Designing a nanobody against a Rap1a immunity protein domain

The target is a Rap1a immunity protein domain-containing protein from unclassified Hydrogenophilales, and the sequence used may be one domain of it. The site is formed by several helices and the loops beside them. Every structure and binding effect described here is predicted by computation, not measured.

Target sequence: MNIIKKTIAAIVIAAASMPTQAEFVTGNQLANDLRERAKYETGNGGLTYGAISSSGFISGVADFANDGKHVCFPEATTSGQVNAVVTKYVLDNPQDWNESAVDLVYMAIREAFPCKKKGAK

Starting nanobody: QVQLVETGGGLVQPGGSLKLSCAASGSTRFLGVRGWYRQAPGKQRELVATMYGDDPANSEDSVKGRFTISRDNAKNTVYLQMNSLKPEDTAVYYCNARPLFSRDQQYWGQGTQVTVSS

Co-folded model of the target and the binder:
Amino acid sequence: MNIIKKTIAAIVIAAASMPTQAEFVTGNQLANDLRERAKYETGNGGLTYGAISSSGFISGVADFANDGKHVCFPEATTSGQVNAVVTKYVLDNPQDWNESAVDLVYMAIREAFPCKKKGAK
Amino acid sequence: QVQLVETGGGLVQPGGSLKLSCAASGSTRFLGVRGWYRQAPGKQRELVATMYGDDPANSEDSVKGRFTISRDNAKNTVYLQMNSLKPEDTAVYYCNARPLFSRDQQYWGQGTQVTVSS
Repeated sequence: MNIIKKTIAAIVIAAASMPTQAEFVTGNQLANDLRERAKYETGNGGLTYGAISSSGFISGVADFANDGKHVCFPEATTSGQVNAVVTKYVLDNPQDWNESAVDLVYMAIREAFPCKKKGAK
Repeated sequence: QVQLVETGGGLVQPGGSLKLSCAASGSTRFLGVRGWYRQAPGKQRELVATMYGDDPANSEDSVKGRFTISRDNAKNTVYLQMNSLKPEDTAVYYCNARPLFSRDQQYWGQGTQVTVSS
């Protein structure tokens, strides 16, 4: 019997009990963090907590999404590559910033790393 | 903006069948969860069936074995096949769409009436 699966409901309840938001990280917050990271990487700003934490957030969603069914990472894929793909997607699509951060990250990963089946090209 | 339009409701005799359609239009790319709800007169709206992303369809116990949710991604349309209809299935049926993870941006159709009576 897998008891670990039954604790997931508690996580959903905790998310519902936080301030008025349905999720902990919004798309606008993620986009802002990624813009600040891009400024830092080009020497045009200081390193913010949000810029640092965004890499961990993206990597966490990627690890969760890595199911070999909807998302298929090639064997040599690195966390840096995933972060770069997600960052480009988010910064290139400001019309999507009203979506939650987790939905944005997942969409970017699904589009970049889809599963291709045998017999499918 | 997202628009959902239900069609296919109507009057049917007990034991009959109907197939409801829900066509979605607008900015639908992030709408990874599709569902059917129903509301009978004087009752609260209740979930009937859902489809999460590409996962297998799931129908609620009250209609399991009789109602099946399915989709046609090319038409951006979700269906509810309703078989062995009973008078207690009489309700307004609503389709719903929302993101896989966030629940803040869900959308509803205007509803279609299903009436099961002899």

Numbering is sequential along each chain, not by an antibody scheme. The binder's three loops, CDR1, CDR2 and CDR3, all meet the target. Each mutant is compared with the working design, the best one so far.

What does P99L do in the binder's CDR3? The mutant is far inferior by the score. Proline only grazes target E99 and D103, and with leucine there is no reliable pose. Proline restricts the backbone, so its role may be to shape the loop.

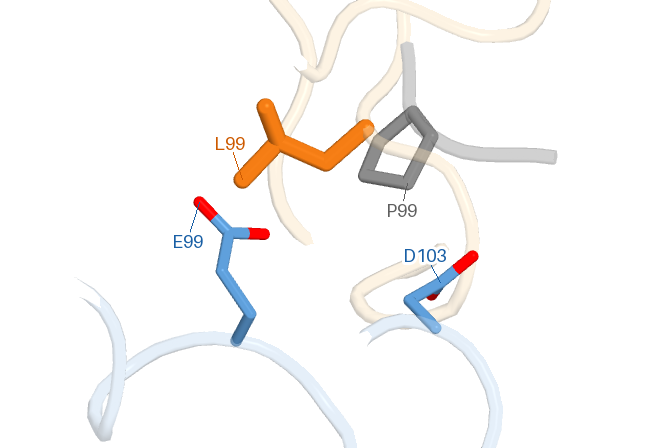
P99L laid onto the earlier pose near target E99 and D103, with the old side chain gray, the new one orange and target residues blue. Here and below, any dashes link polar atoms that lie close in one sampled model; only those that persist from model to model count as bonds in the text.

How does F101W, also in CDR3, fare? By the score, it is far inferior. Phenylalanine rests against target V102, D103 and Y106, and its backbone hydrogen-bonds to D103. Tryptophan yields no trustworthy pose, perhaps because its double ring is too large for the space.

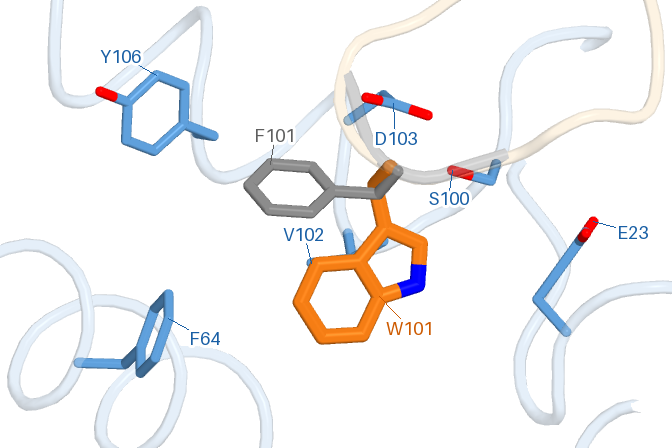
F101W laid onto the earlier pose, with target F64, V102, D103 and Y106.

What comes of Q105R, further along CDR3? It is superior by the score and becomes the working design. Glutamine hydrogen-bonds to the backbone of target N98. Arginine keeps that bond and also lies against N98, and its positive charge probably suits the neighbouring acidic E99.

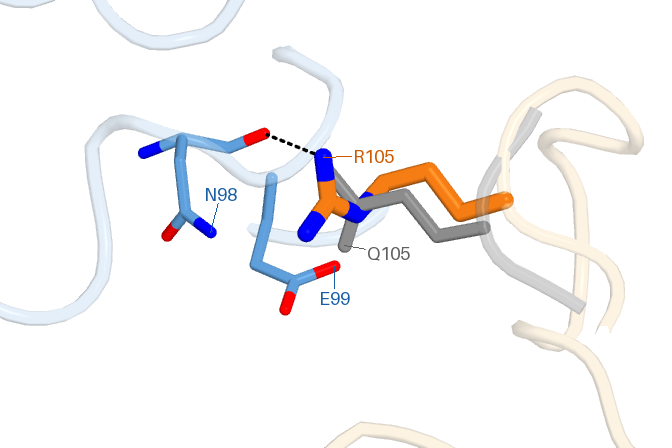
Q105R with target N98 and E99.

What happens with F101S? The score finds this mutant far inferior. The phenylalanine's contacts with target V102, D103 and Y106 give way to an uncertain pose. A small polar side chain presumably cannot fill the space the ring occupies.

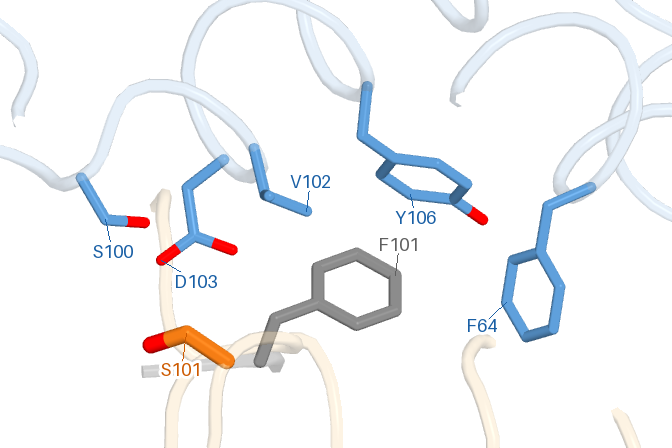
F101S with target F64, S100, V102, D103 and Y106.

What is the effect of G53L in CDR2? The mutant is superior by the score, so L53 joins R105 in the working design. Glycine makes no steady contact, whereas leucine packs against target H70, likely covering surface that was left unused. Elsewhere, binder F101 reaches target F64 and binder D55 pairs with target K69, although binder D54 loses its salt bridge to target R110.

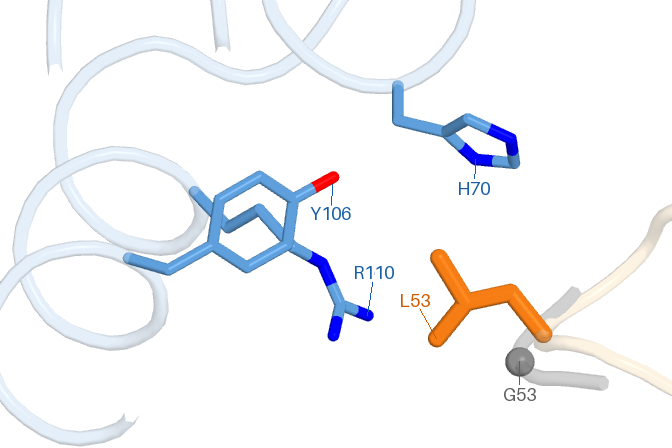
G53L with target H70, Y106 and R110.

How does S102K in CDR3 compare? It is superior by the score and is carried forward. Serine offers only a backbone hydrogen bond to target D103. Lysine keeps it, lies along target E23 and S100, and hydrogen-bonds to the backbone of Q21. A long, positive side chain plausibly suits this acidic neighbourhood. Binder D104 also no longer sits close to the like charge of target E23, binder R29 and F30 settle against target Y89, and the D54 salt bridge returns.

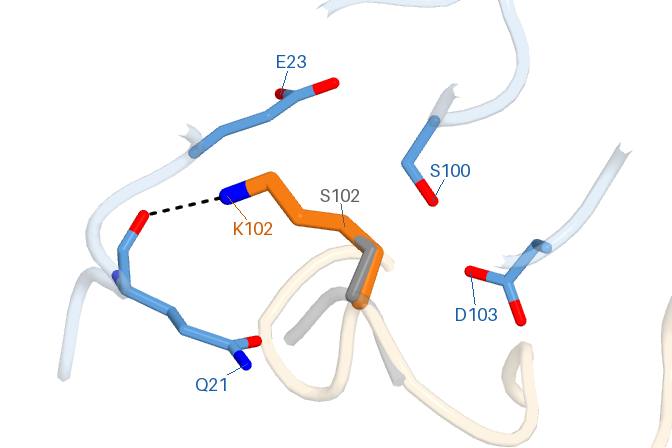
S102K with target Q21, E23, S100 and D103.

What about K102R at the same position? By the score it is inferior, and lysine stays. Arginine keeps the lysine's contacts and adds a salt bridge to target E23, packing on Q21 and a hydrogen bond to the backbone of A22. The contacts do not explain the result: having more of them does not guarantee stronger predicted binding.

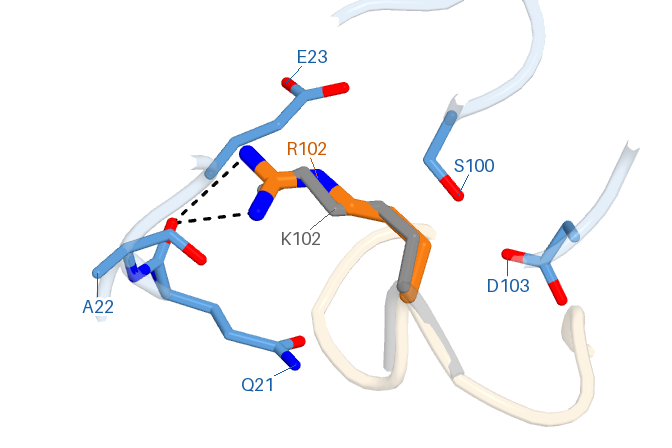
K102R with target Q21, A22, E23, S100 and D103.

Where does F101I leave the design? It is far inferior by the score. Isoleucine still touches target V102 and D103, but loses F64, Y106 and the backbone bond that F101 now makes to Q21. Salt bridges from binder R29 to target E111 and from binder R105 to target E99 also go. Being hydrophobic seems insufficient without the ring's reach and shape.

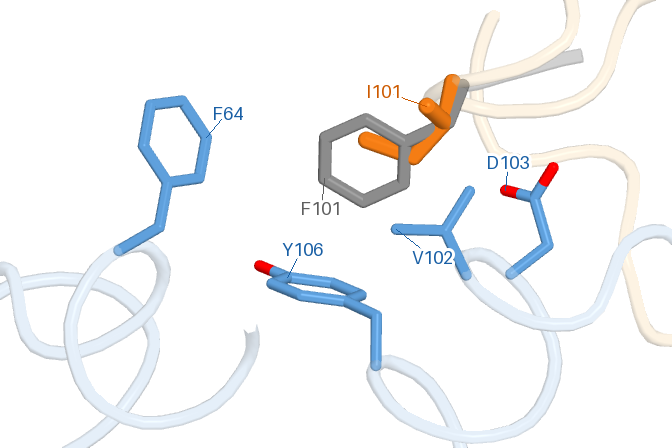
F101I with target F64, V102, D103 and Y106.

And what does F101N do? This mutant is also far inferior by the score. Asparagine keeps the backbone bonds to target Q21 and D103, but packs only on V102. The pose shifts, and binder L100 loses its backbone bond to target D103. A short polar amide is probably a poor partner for the aromatic target residues F64 and Y106.

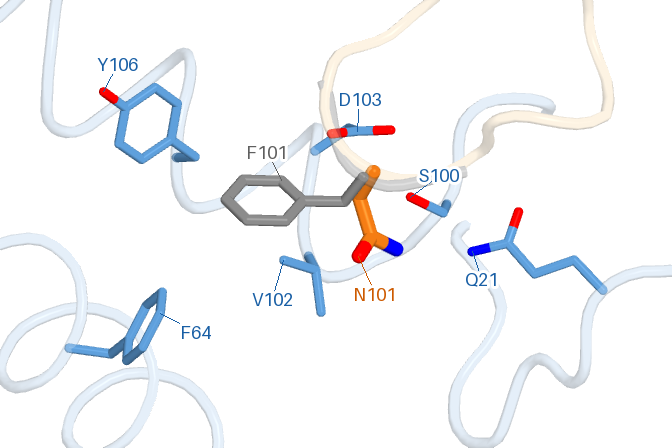
F101N with target Q21, F64, S100, V102, D103 and Y106.

What follows from D54E in CDR2? The score is about level, and D54 stays. Aspartate forms salt bridges with target R110 and K117, while the longer glutamate keeps only the one to R110. Either acid seems to suit this basic patch.

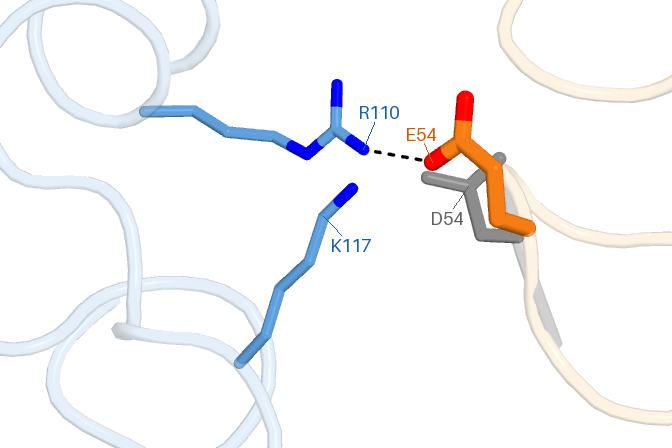
D54E with target R110 and K117.

How does R29Q in CDR1 turn out? It is comparable by the score and is not adopted. Arginine hydrogen-bonds to and packs on target Y89, and forms salt bridges with D96 and E111. Glutamine trades all of this for contact with target M107, so those salt bridges appear dispensable.

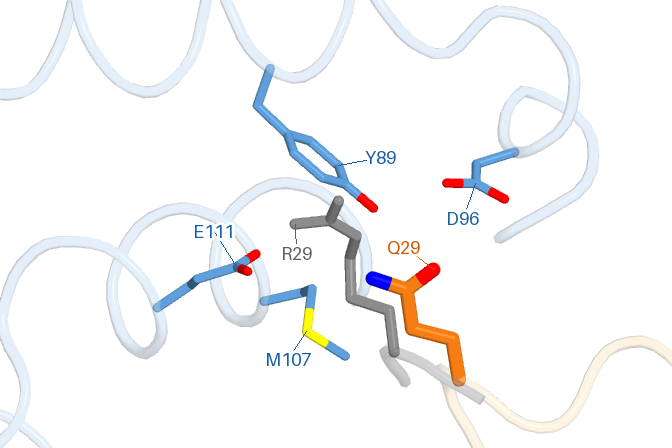
R29Q with target Y89, D96, M107 and E111.

What does D104V do in CDR3? The score hardly moves, and the working design is unchanged. Aspartate lies against target T20 and Q21 and hydrogen-bonds to the Q21 backbone. Valine touches both, adds P19 and bonds to Q21 through its own backbone, while binder K102 loses its bond to Q21. The gains and losses may cancel.

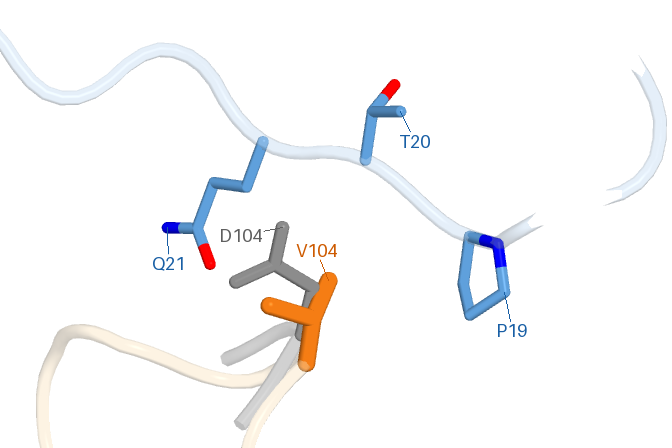
D104V with target P19, T20 and Q21.

What is the result of R29V? By the score, the mutant is far inferior. Valine gives up the arginine's bonds to target Y89, D96 and E111 and packs on D96, E99 and D103 in a shifted pose. Binder F30 loses target Y89 and M107, and new contacts from binder S27 and P99 do not compensate. Since glutamine is tolerated, lost charge alone is an unlikely cause. A short, branched, nonpolar side chain may fit badly among these acids.

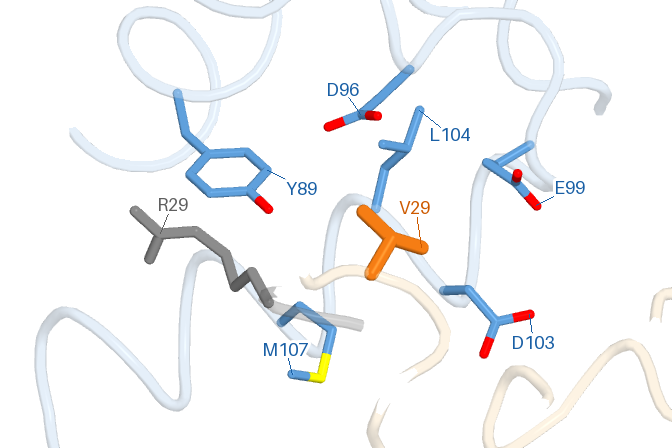
R29V, with the old binder laid onto the new pose, near target Y89, D96, E99, D103, L104 and M107.

How does D54Y perform? It is inferior by the score. Tyrosine replaces the salt bridges to target R110 and K117 with packing on H70 and R110, and the pose shifts. Binder L53 loses its hold on those same two residues, and binder D55 loses target K69. The bulky ring seems to displace its neighbours as well as removing a charge.

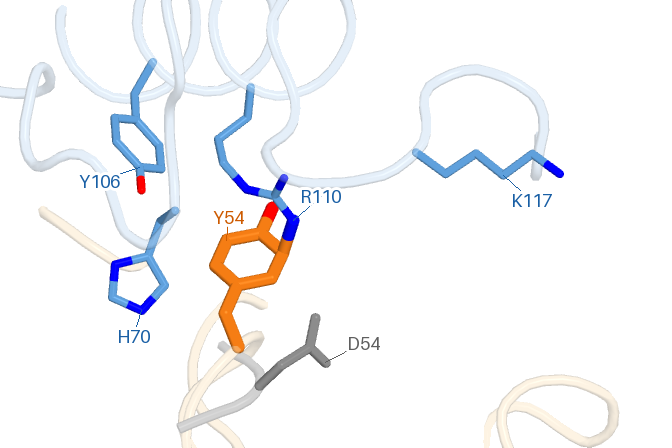
D54Y with target H70, Y106, R110 and K117.

What does F101M bring? The mutant is inferior by the score. Methionine keeps the phenylalanine's backbone bonds and its packing on target F64, V102, D103 and Y106. However, binder R29 and F30 lose packing on target Y89, and R29 loses target E111. A flexible hydrophobic chain can apparently reach the same partners without seating the binder as well as the ring does.

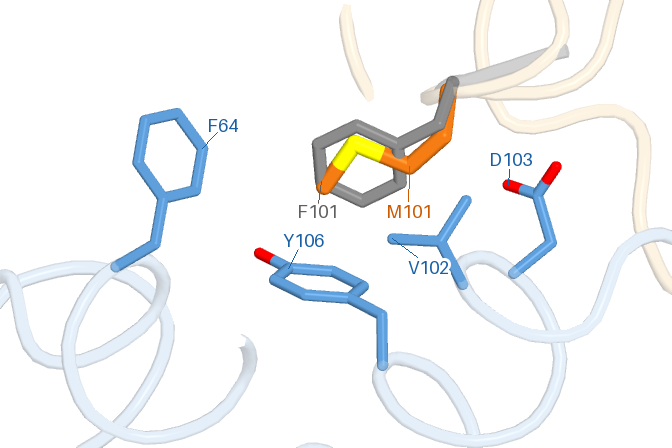
F101M with target F64, V102, D103 and Y106.

What happens with F30L in CDR1? The two designs are about equal by the score, and F30 stays. Leucine keeps target E99, L104 and M107 but loses Y89, D96 and D103. Binder L53, P99 and R105 gain packing on target M107, D103 and E99 respectively, which may offset the smaller side chain.

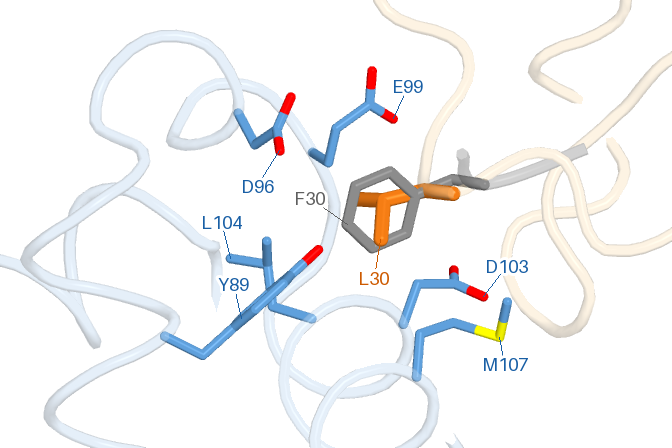
F30L with target Y89, D96, E99, D103, L104 and M107.

The best design carries G53L, S102K and Q105R. It is far superior to the start by the score, and its interface is predicted with confidence.

Final nanobody: QVQLVETGGGLVQPGGSLKLSCAASGSTRFLGVRGWYRQAPGKQRELVATMYLDDPANSEDSVKGRFTISRDNAKNTVYLQMNSLKPEDTAVYYCNARPLFKRDRQYWGQGTQVTVSS

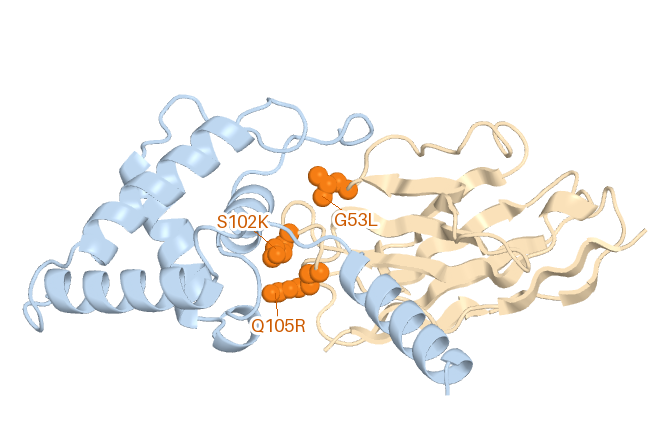
The final complex, with the target pale blue, the binder pale orange and the side chains that differ from the start as orange spheres.

For this target, the predictions favor an interface centred on binder F101, set among target F64, V102, D103 and Y106, with the backbone of binder residues 100 to 102 bonded to target D103. Every replacement tried at 101 lowers predicted binding, methionine least. Nearby, they favor keeping proline over leucine at binder 99, lysine over serine or arginine at 102, and arginine at 105 beside target N98 and E99. Binder 104 accepts aspartate or valine.

In CDR2, they favor leucine at 53 against target H70, Y106 and R110, and an acid at 54 facing target R110. Binder D55, never varied, pairs with target K69. In CDR1, they favor a long polar side chain at 29, arginine or glutamine, and a hydrophobic one at 30, phenylalanine or leucine, over target L104 and M107. Valine at 29 and tyrosine at 54 are best avoided, as both shift the modelled pose and weaken predicted binding.